Mutating a minibinder against a mycobacterial AAA family ATPase

The target was an AAA family ATPase from Mycobacterium, or possibly one domain of it.

Target sequence: MEGLLERSAVLAELGNVARQVARGGAGRLVLVRGEAGVGKTAVLDHFGASLDSSMRVLRGWCDPLVAPRPLGPLIDALAGVGPAAAGALDAAIQSGDTGVLYRRLLSVLRDGHSWVWVIEDAHWADGATLDLLRFLARRTESLPLLLVVSYRDDELDRQHPLSVALGDVATCAAVRRIGLEPLSRHAVAQLATGSGSTPSSYTN

Starting binder sequence: NAEIALLAYRAAARFLVFGKGARIFRKLRRIIRRFYENRDRGASVDDLVRELDKVLRKYSREDRRLLKAFLQYRYGLRFADD

Computed backbone of the complex, before any changes:
Amino acid sequence: MEGLLERSAVLAELGNVARQVARGGAGRLVLVRGEAGVGKTAVLDHFGASLDSSMRVLRGWCDPLVAPRPLGPLIDALAGVGPAAAGALDAAIQSGDTGVLYRRLLSVLRDGHSWVWVIEDAHWADGATLDLLRFLARRTESLPLLLVVSYRDDELDRQHPLSVALGDVATCAAVRRIGLEPLSRHAVAQLATGSGSTPSSYTN
Amino acid sequence: NAEIALLAYRAAARFLVFGKGARIFRKLRRIIRRFYENRDRGASVDDLVRELDKVLRKYSREDRRLLKAFLQYRYGLRFADD
């Protein structure tokens, strides 16, 4: 029961922040940390699937496979911005002109919609992606944007590029932090015993 | 090129979703992660492409075309025709 409440509380917090942004509230950056395999992706899948249809939703991820192109999470998100905006952003990525890229991205994010952007596995982010996250973090409150960034904290030392980037944005007022912990052994044991109710299989 | 980018955008719009509809992308990402984990043990890009192609055979010709374009655009992977 407590483990299910732990996930429900996180989903409720994400949902509440999303609704506040949709109602014209200040944008937010939510950092979701946890060990490998703790269930970050499952939580974000449920969150994203539960969003009101009036919100524009973007999804991206970082991968350890070095792609020929930087800014993987932005490339992934191009599907959600429409063909003309996607083409303009892609051209800016290709040019390497960071100023043009950031201006075009802000124009998209200020187009009148409320945006949710989920970026997964930032512990694998390339340097250009980390620069983008720094840029957005400093401007998030002025954007109709909920930016949700997940990462594994069990692979980070103080010198890791993500650790440095998180330190650079630590004082931004828009930033919120959520930790996902493994379900407690007590919570798992309670679910498994079923407390003498219907003999449902919880172990197999 | 612009044609592959447009197909990749369509693939992402159709298949890069949340919830139970995200099954194909979760499976593709799992295969790609496993390739990375085994790269130092001689895993090859050809093996990765073959494994991804097995998953894609379950989809219609048009959906396979879109998903292959996405994988090419995002990851630089090349698939044999048909």

All structures and changes in binding described here were predicted by computation, not measured.

In the first trial, under the mutations Leu16Met and Phe18Ala, the binder's predicted affinity moved downward. Both positions lay in a binder loop. Met16 kept leucine's contacts with the target's Trp61 and Asp76, but Ala18 gave up the phenyl ring's packing against target residues Asp45, Gly48, Ala49, Val57, Arg59 and Val118. Vacating that patch was the likelier cost. The starting design remained the parent, the best design so far and the base for further mutations.

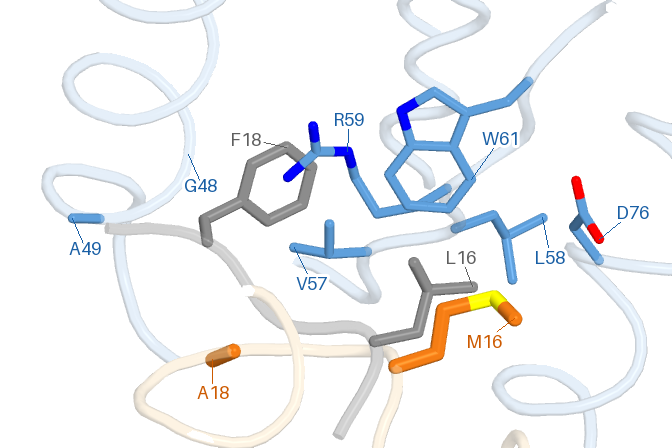
Phe18Ala and Leu16Met near the target's Val57, Arg59 and Trp61, with old side chains gray, new ones orange and target residues blue. Throughout, dashed lines are the polar contacts of just the one model drawn; the text follows the consensus of the predictions, so the two can differ.

For Gly19Lys with Tyr36Phe, the binding outlook was predicted to be negative. On binder helix 2, Phe36 rested on the target's Pro64 as tyrosine had. Lys19 found no lasting partner, and the binder's nearby Val17 lost its backbone hydrogen bond to target Arg59. Glycine may have allowed a loop shape that lysine strained.

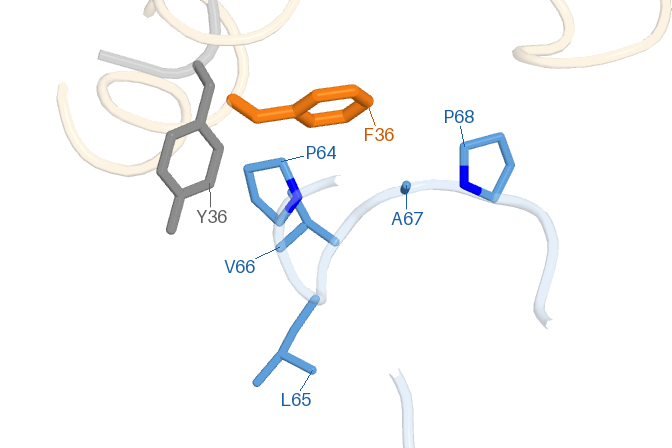
Tyr36Phe beside the target's Pro64, Leu65 and Val66.

The bottom line on Arg29Glu with Tyr73Leu was much poorer predicted binding. In the parent, Arg29 on helix 2 formed salt bridges with the target's Asp63 and Asp121, while Tyr73 on helix 4 hydrogen-bonded to the target's Arg69 and Asp90. The variant could not be placed reliably. Charge repulsion at position 29 and lost hydrogen bonds at position 73 were both plausible causes.

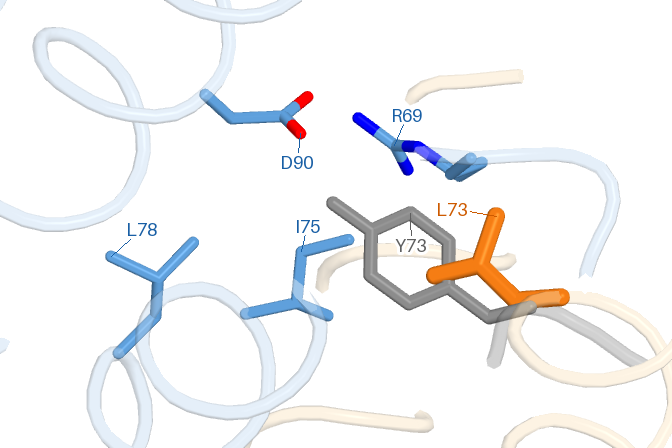
Tyr73Leu, laid onto the parent's pose, near the target's Arg69, Ile75 and Asp90.

Together, Ala12Pro, Leu48Tyr, Phe70Leu and Arg74Leu strongly disfavored binding in the model. The first three sites had only grazed the target, whereas Arg74 on binder helix 4 paired with the target's Asp63 and Asp76 and hydrogen-bonded to its Trp61 backbone. No dependable complex emerged. Leucine could supply none of those polar bonds, but proline might also have disrupted binder helix 1.

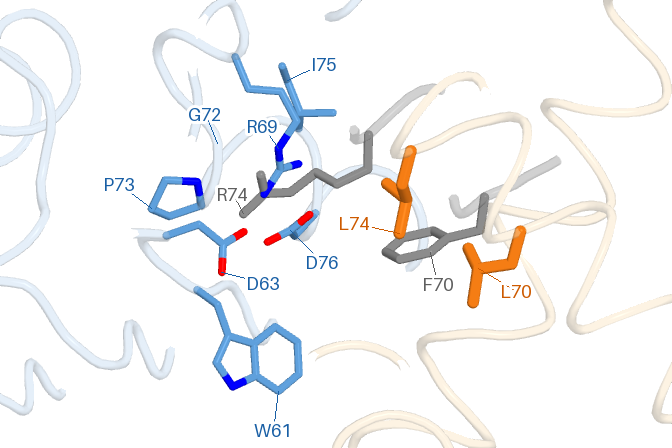
Arg74Leu and Phe70Leu near the target's Trp61, Asp63 and Asp76.

With Tyr9Arg and Tyr36His, the interface was predicted to be better than the parent's. On binder helix 1, Tyr9 had lain against the target's Leu78, Ala86 and Asp90. Arginine kept the first two contacts and made a salt bridge to Asp90, a plausible gain from a long side chain with a charged tip. His36 still touched target Pro64. Both mutations were carried into the new parent.

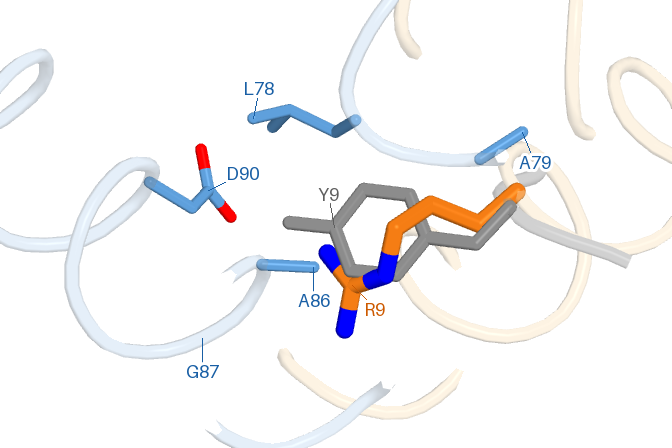
Tyr9Arg beside the target's Leu78, Ala86 and Asp90.

Under Arg9Tyr and Asp53Glu, the computed affinity fell. The restored tyrosine touched the target's Leu78 and Ala86 but could not form the salt bridge to Asp90. Position 53, on binder helix 3, made no steady contact in either form, so this trial pointed to Arg9 as the source of the preceding gain.

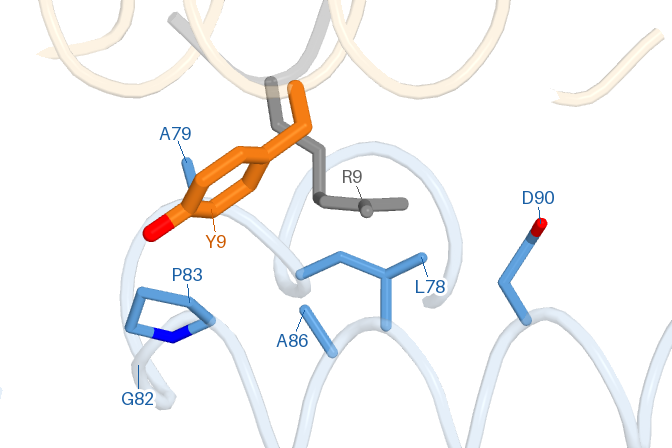
Arg9Tyr beside the target's Leu78, Ala86 and Asp90.

The predicted outlook for Arg29Asn with Arg74Trp was strongly negative. Both binder arginines had formed salt bridges within the target's acidic cluster of Asp63, Asp76 and Asp121. Neutral replacements presumably left those charges poorly matched, and tryptophan may have been too bulky, though there was no trustworthy pose to confirm either idea.

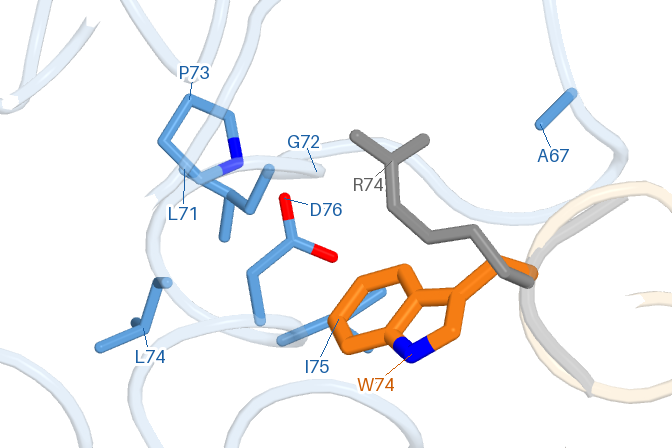
Arg74Trp, laid onto the parent's pose, near the target's Gly72, Ile75 and Asp76.

The combination of Val17Glu, Phe18Leu, Arg26Leu and Tyr73Glu came down to far poorer modelled binding. Glu17 lost the backbone hydrogen bond to target Arg59, and Leu18 no longer reached target Ala49. On binder helix 2, Leu26 exchanged a salt bridge with the target's Asp45 for packing on its Thr41 and Trp61. Glu73 gained a salt bridge to the target's Arg69 but lost its Ile75 and Asp90. The new contacts apparently did not repay the losses, and no single mutation could be blamed.

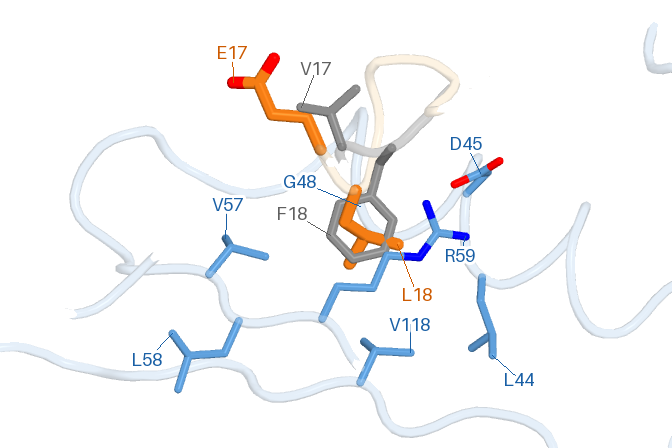
Phe18Leu and Val17Glu near the target's Gly48, Val57, Arg59 and Val118.

At the margins of the binding region, Ala13Val and Ala22Phe were predicted to disfavor binding. Both enlarged a glancing contact: Val13 on helix 1 met target Ala79, and Phe22 on helix 2 met the target's Asp45, Arg59 and Trp61. However, binder Arg9 left target Leu78, and binder Val17 lost its backbone hydrogen bond. The added bulk may have displaced more useful interactions.

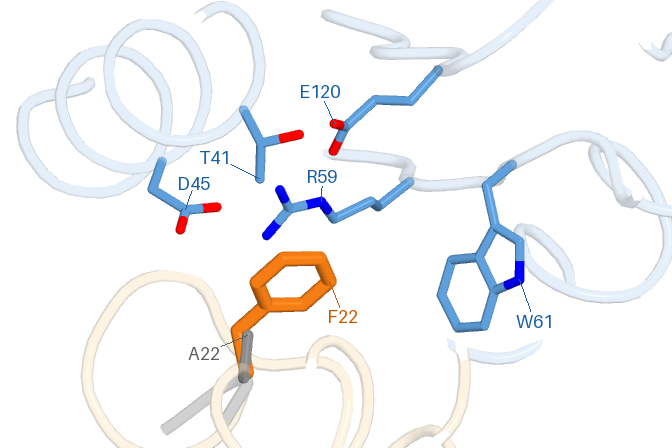
Ala22Phe beside the target's Asp45, Arg59 and Trp61.

With Ala13Glu and Phe18Leu, the computed interface was worse than the parent's. Glu13 settled against target Ala79, while Leu18 lost the ring's contacts with the target's Ala49 and Val118. The binder's Arg9 also lost its salt bridge, and its Tyr73 a hydrogen bond to target Arg69. Leucine seemed an incomplete substitute for phenylalanine, although an extra negative charge near an acidic surface could have contributed.

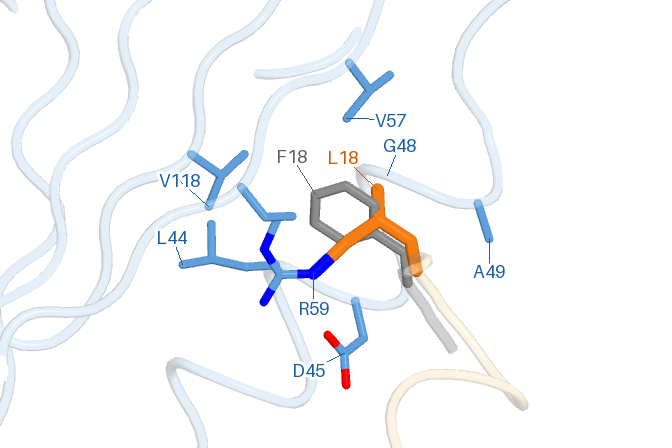
Phe18Leu among the target's Gly48, Ala49, Val57 and Val118.

Under Phe18Met and Arg29Gln, predicted affinity dropped sharply. Met18 reached only the target's Gly48 and Arg59. Gln29 still lay on the target's Trp61 but lost the salt bridges to Asp63 and Asp121 and a hydrogen bond to the Cys62 backbone. Retaining hydrophobicity at one site and polarity at the other apparently did not make up for losing both ring and charge.

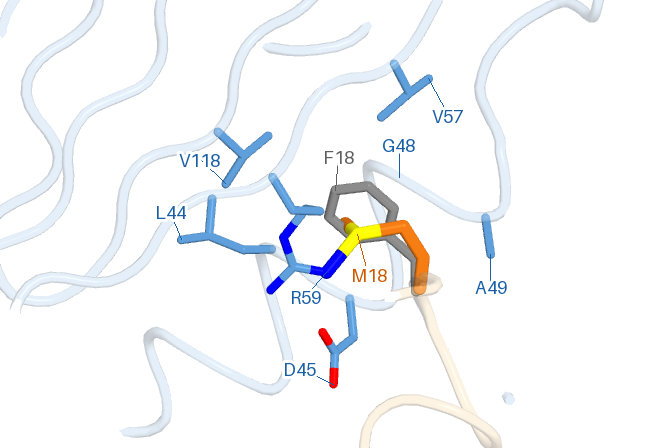
Phe18Met among the target's Gly48, Val57, Arg59 and Val118.

For Leu16Val with Arg74Lys, the predicted outlook was roughly neutral. Lys74 reproduced arginine's salt bridges to the target's Asp63 and Asp76 and its hydrogen bond to the Trp61 backbone, suggesting that either long, positive side chain could serve. Val16 lost contact with target Trp61, while binder Gly19 gained a backbone hydrogen bond to target Asp45. Neither mutation was carried forward.

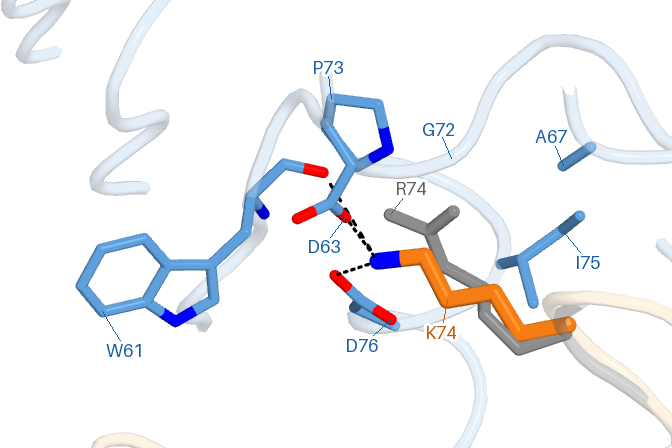
Arg74Lys beside the target's Trp61, Asp63 and Asp76.

The verdict on Phe18Ile with Arg29Gly was much poorer predicted binding. The variant had no reliable placement, so its contacts could not explain the result. Glycine removed the charged side chain and may have loosened binder helix 2, while branched isoleucine may have fitted poorly where the flat ring had been.

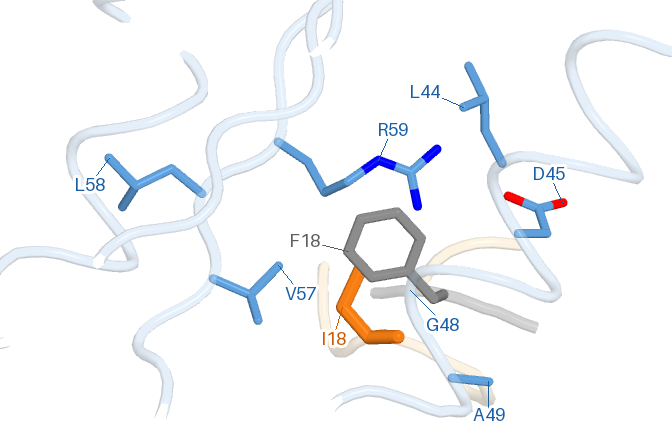
Phe18Ile near the target's Gly48, Ala49, Val57 and Arg59.

Ala12Glu and Tyr73Asp together heavily disfavored modelled binding. Glu12, on binder helix 1, put a negative charge beside the target's Asp76. Short Asp73 kept none of tyrosine's contacts with the target's Arg69, Ile75 and Asp90, and binder Arg9 lost its hold on the target's Leu78, Ala86 and Asp90. Repulsion and lost packing probably both weakened this side of the interface.

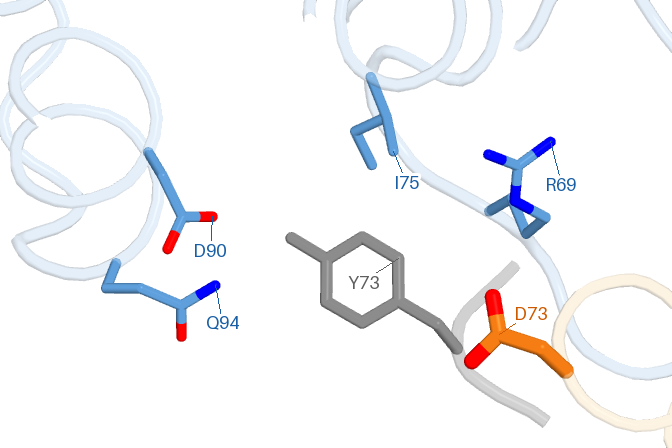
Tyr73Asp near the target's Arg69, Ile75 and Asp90.

With Ala12Leu, Leu16Gly, Arg26Glu and Tyr75Phe, the predicted interface was better than the parent's. Leu12 packed against the target's Asp76 and Ala79, which alanine had only brushed. On binder helix 4, Phe75 stayed against target Asp63 without tyrosine's hydrogen bond. Gly16 gave up leucine's contacts, and Glu26 put a like charge beside target Asp45 in place of a salt bridge. Meanwhile, binder Gly19 gained a backbone hydrogen bond to that aspartate, and binder Arg29 switched a salt bridge from target Asp121 to Asp76. The new packing and rearrangements may have outweighed the losses, but no mutation was tested alone. All four were kept.

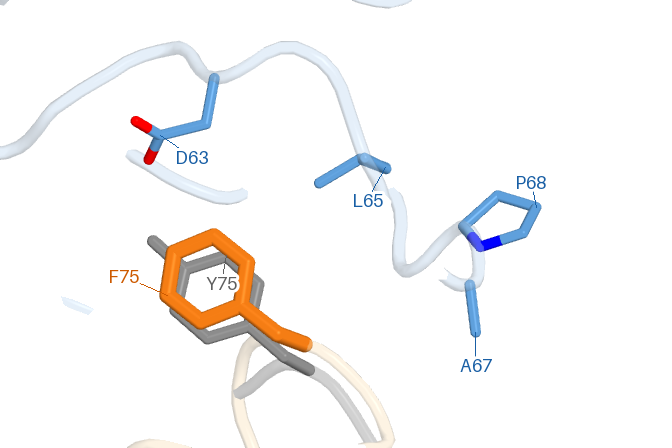
Tyr75Phe beside the target's Asp63 and Leu65.

This last variant was the best overall, with far better predicted binding than the starting design and a confidently modelled interface. It carried Tyr9Arg, Ala12Leu, Leu16Gly, Arg26Glu, Tyr36His and Tyr75Phe.

Final binder sequence: NAEIALLARRALARFGVFGKGARIFEKLRRIIRRFHENRDRGASVDDLVRELDKVLRKYSREDRRLLKAFLQYRFGLRFADD

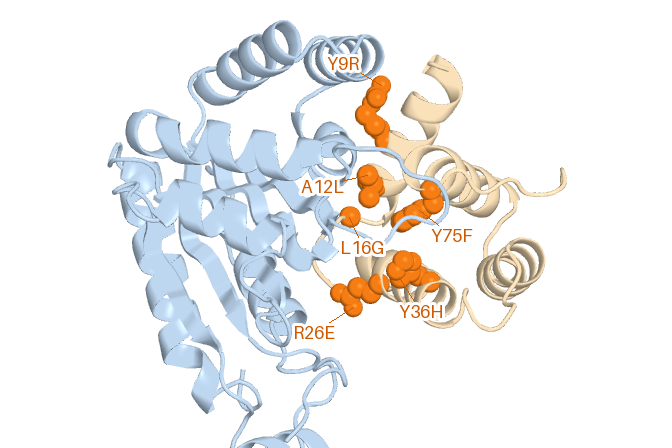
The final complex, with the target pale blue, the binder pale orange and side chains that differ from the start shown as orange spheres.

The predictions favored a binder that met the target's Asp63, Asp76 and Asp121 with positive charge: arginine at position 29 and arginine or lysine at 74, supported by Arg33, which was never varied. They favored phenylalanine at binder position 18 for the patch around the target's Val57 and Val118, flanked by the binder's Val17 and Gly19 making backbone hydrogen bonds. Tyrosine at binder position 73 supplied both packing and hydrogen bonding. On helix 1, the preferred combination was leucine at 12 and arginine at 9, although in the final model Arg9 packed against the target without its earlier salt bridge. Binder positions 16, 26, 36 and 75 appeared more tolerant.

Because mutations always came in groups, the changes to avoid were inferences too. The predictions went against designs that removed the positive charge at binder position 29 or 74, replaced the ring at 18 or 73, placed glutamate at 12 or 13, or enlarged 13 and 22 together.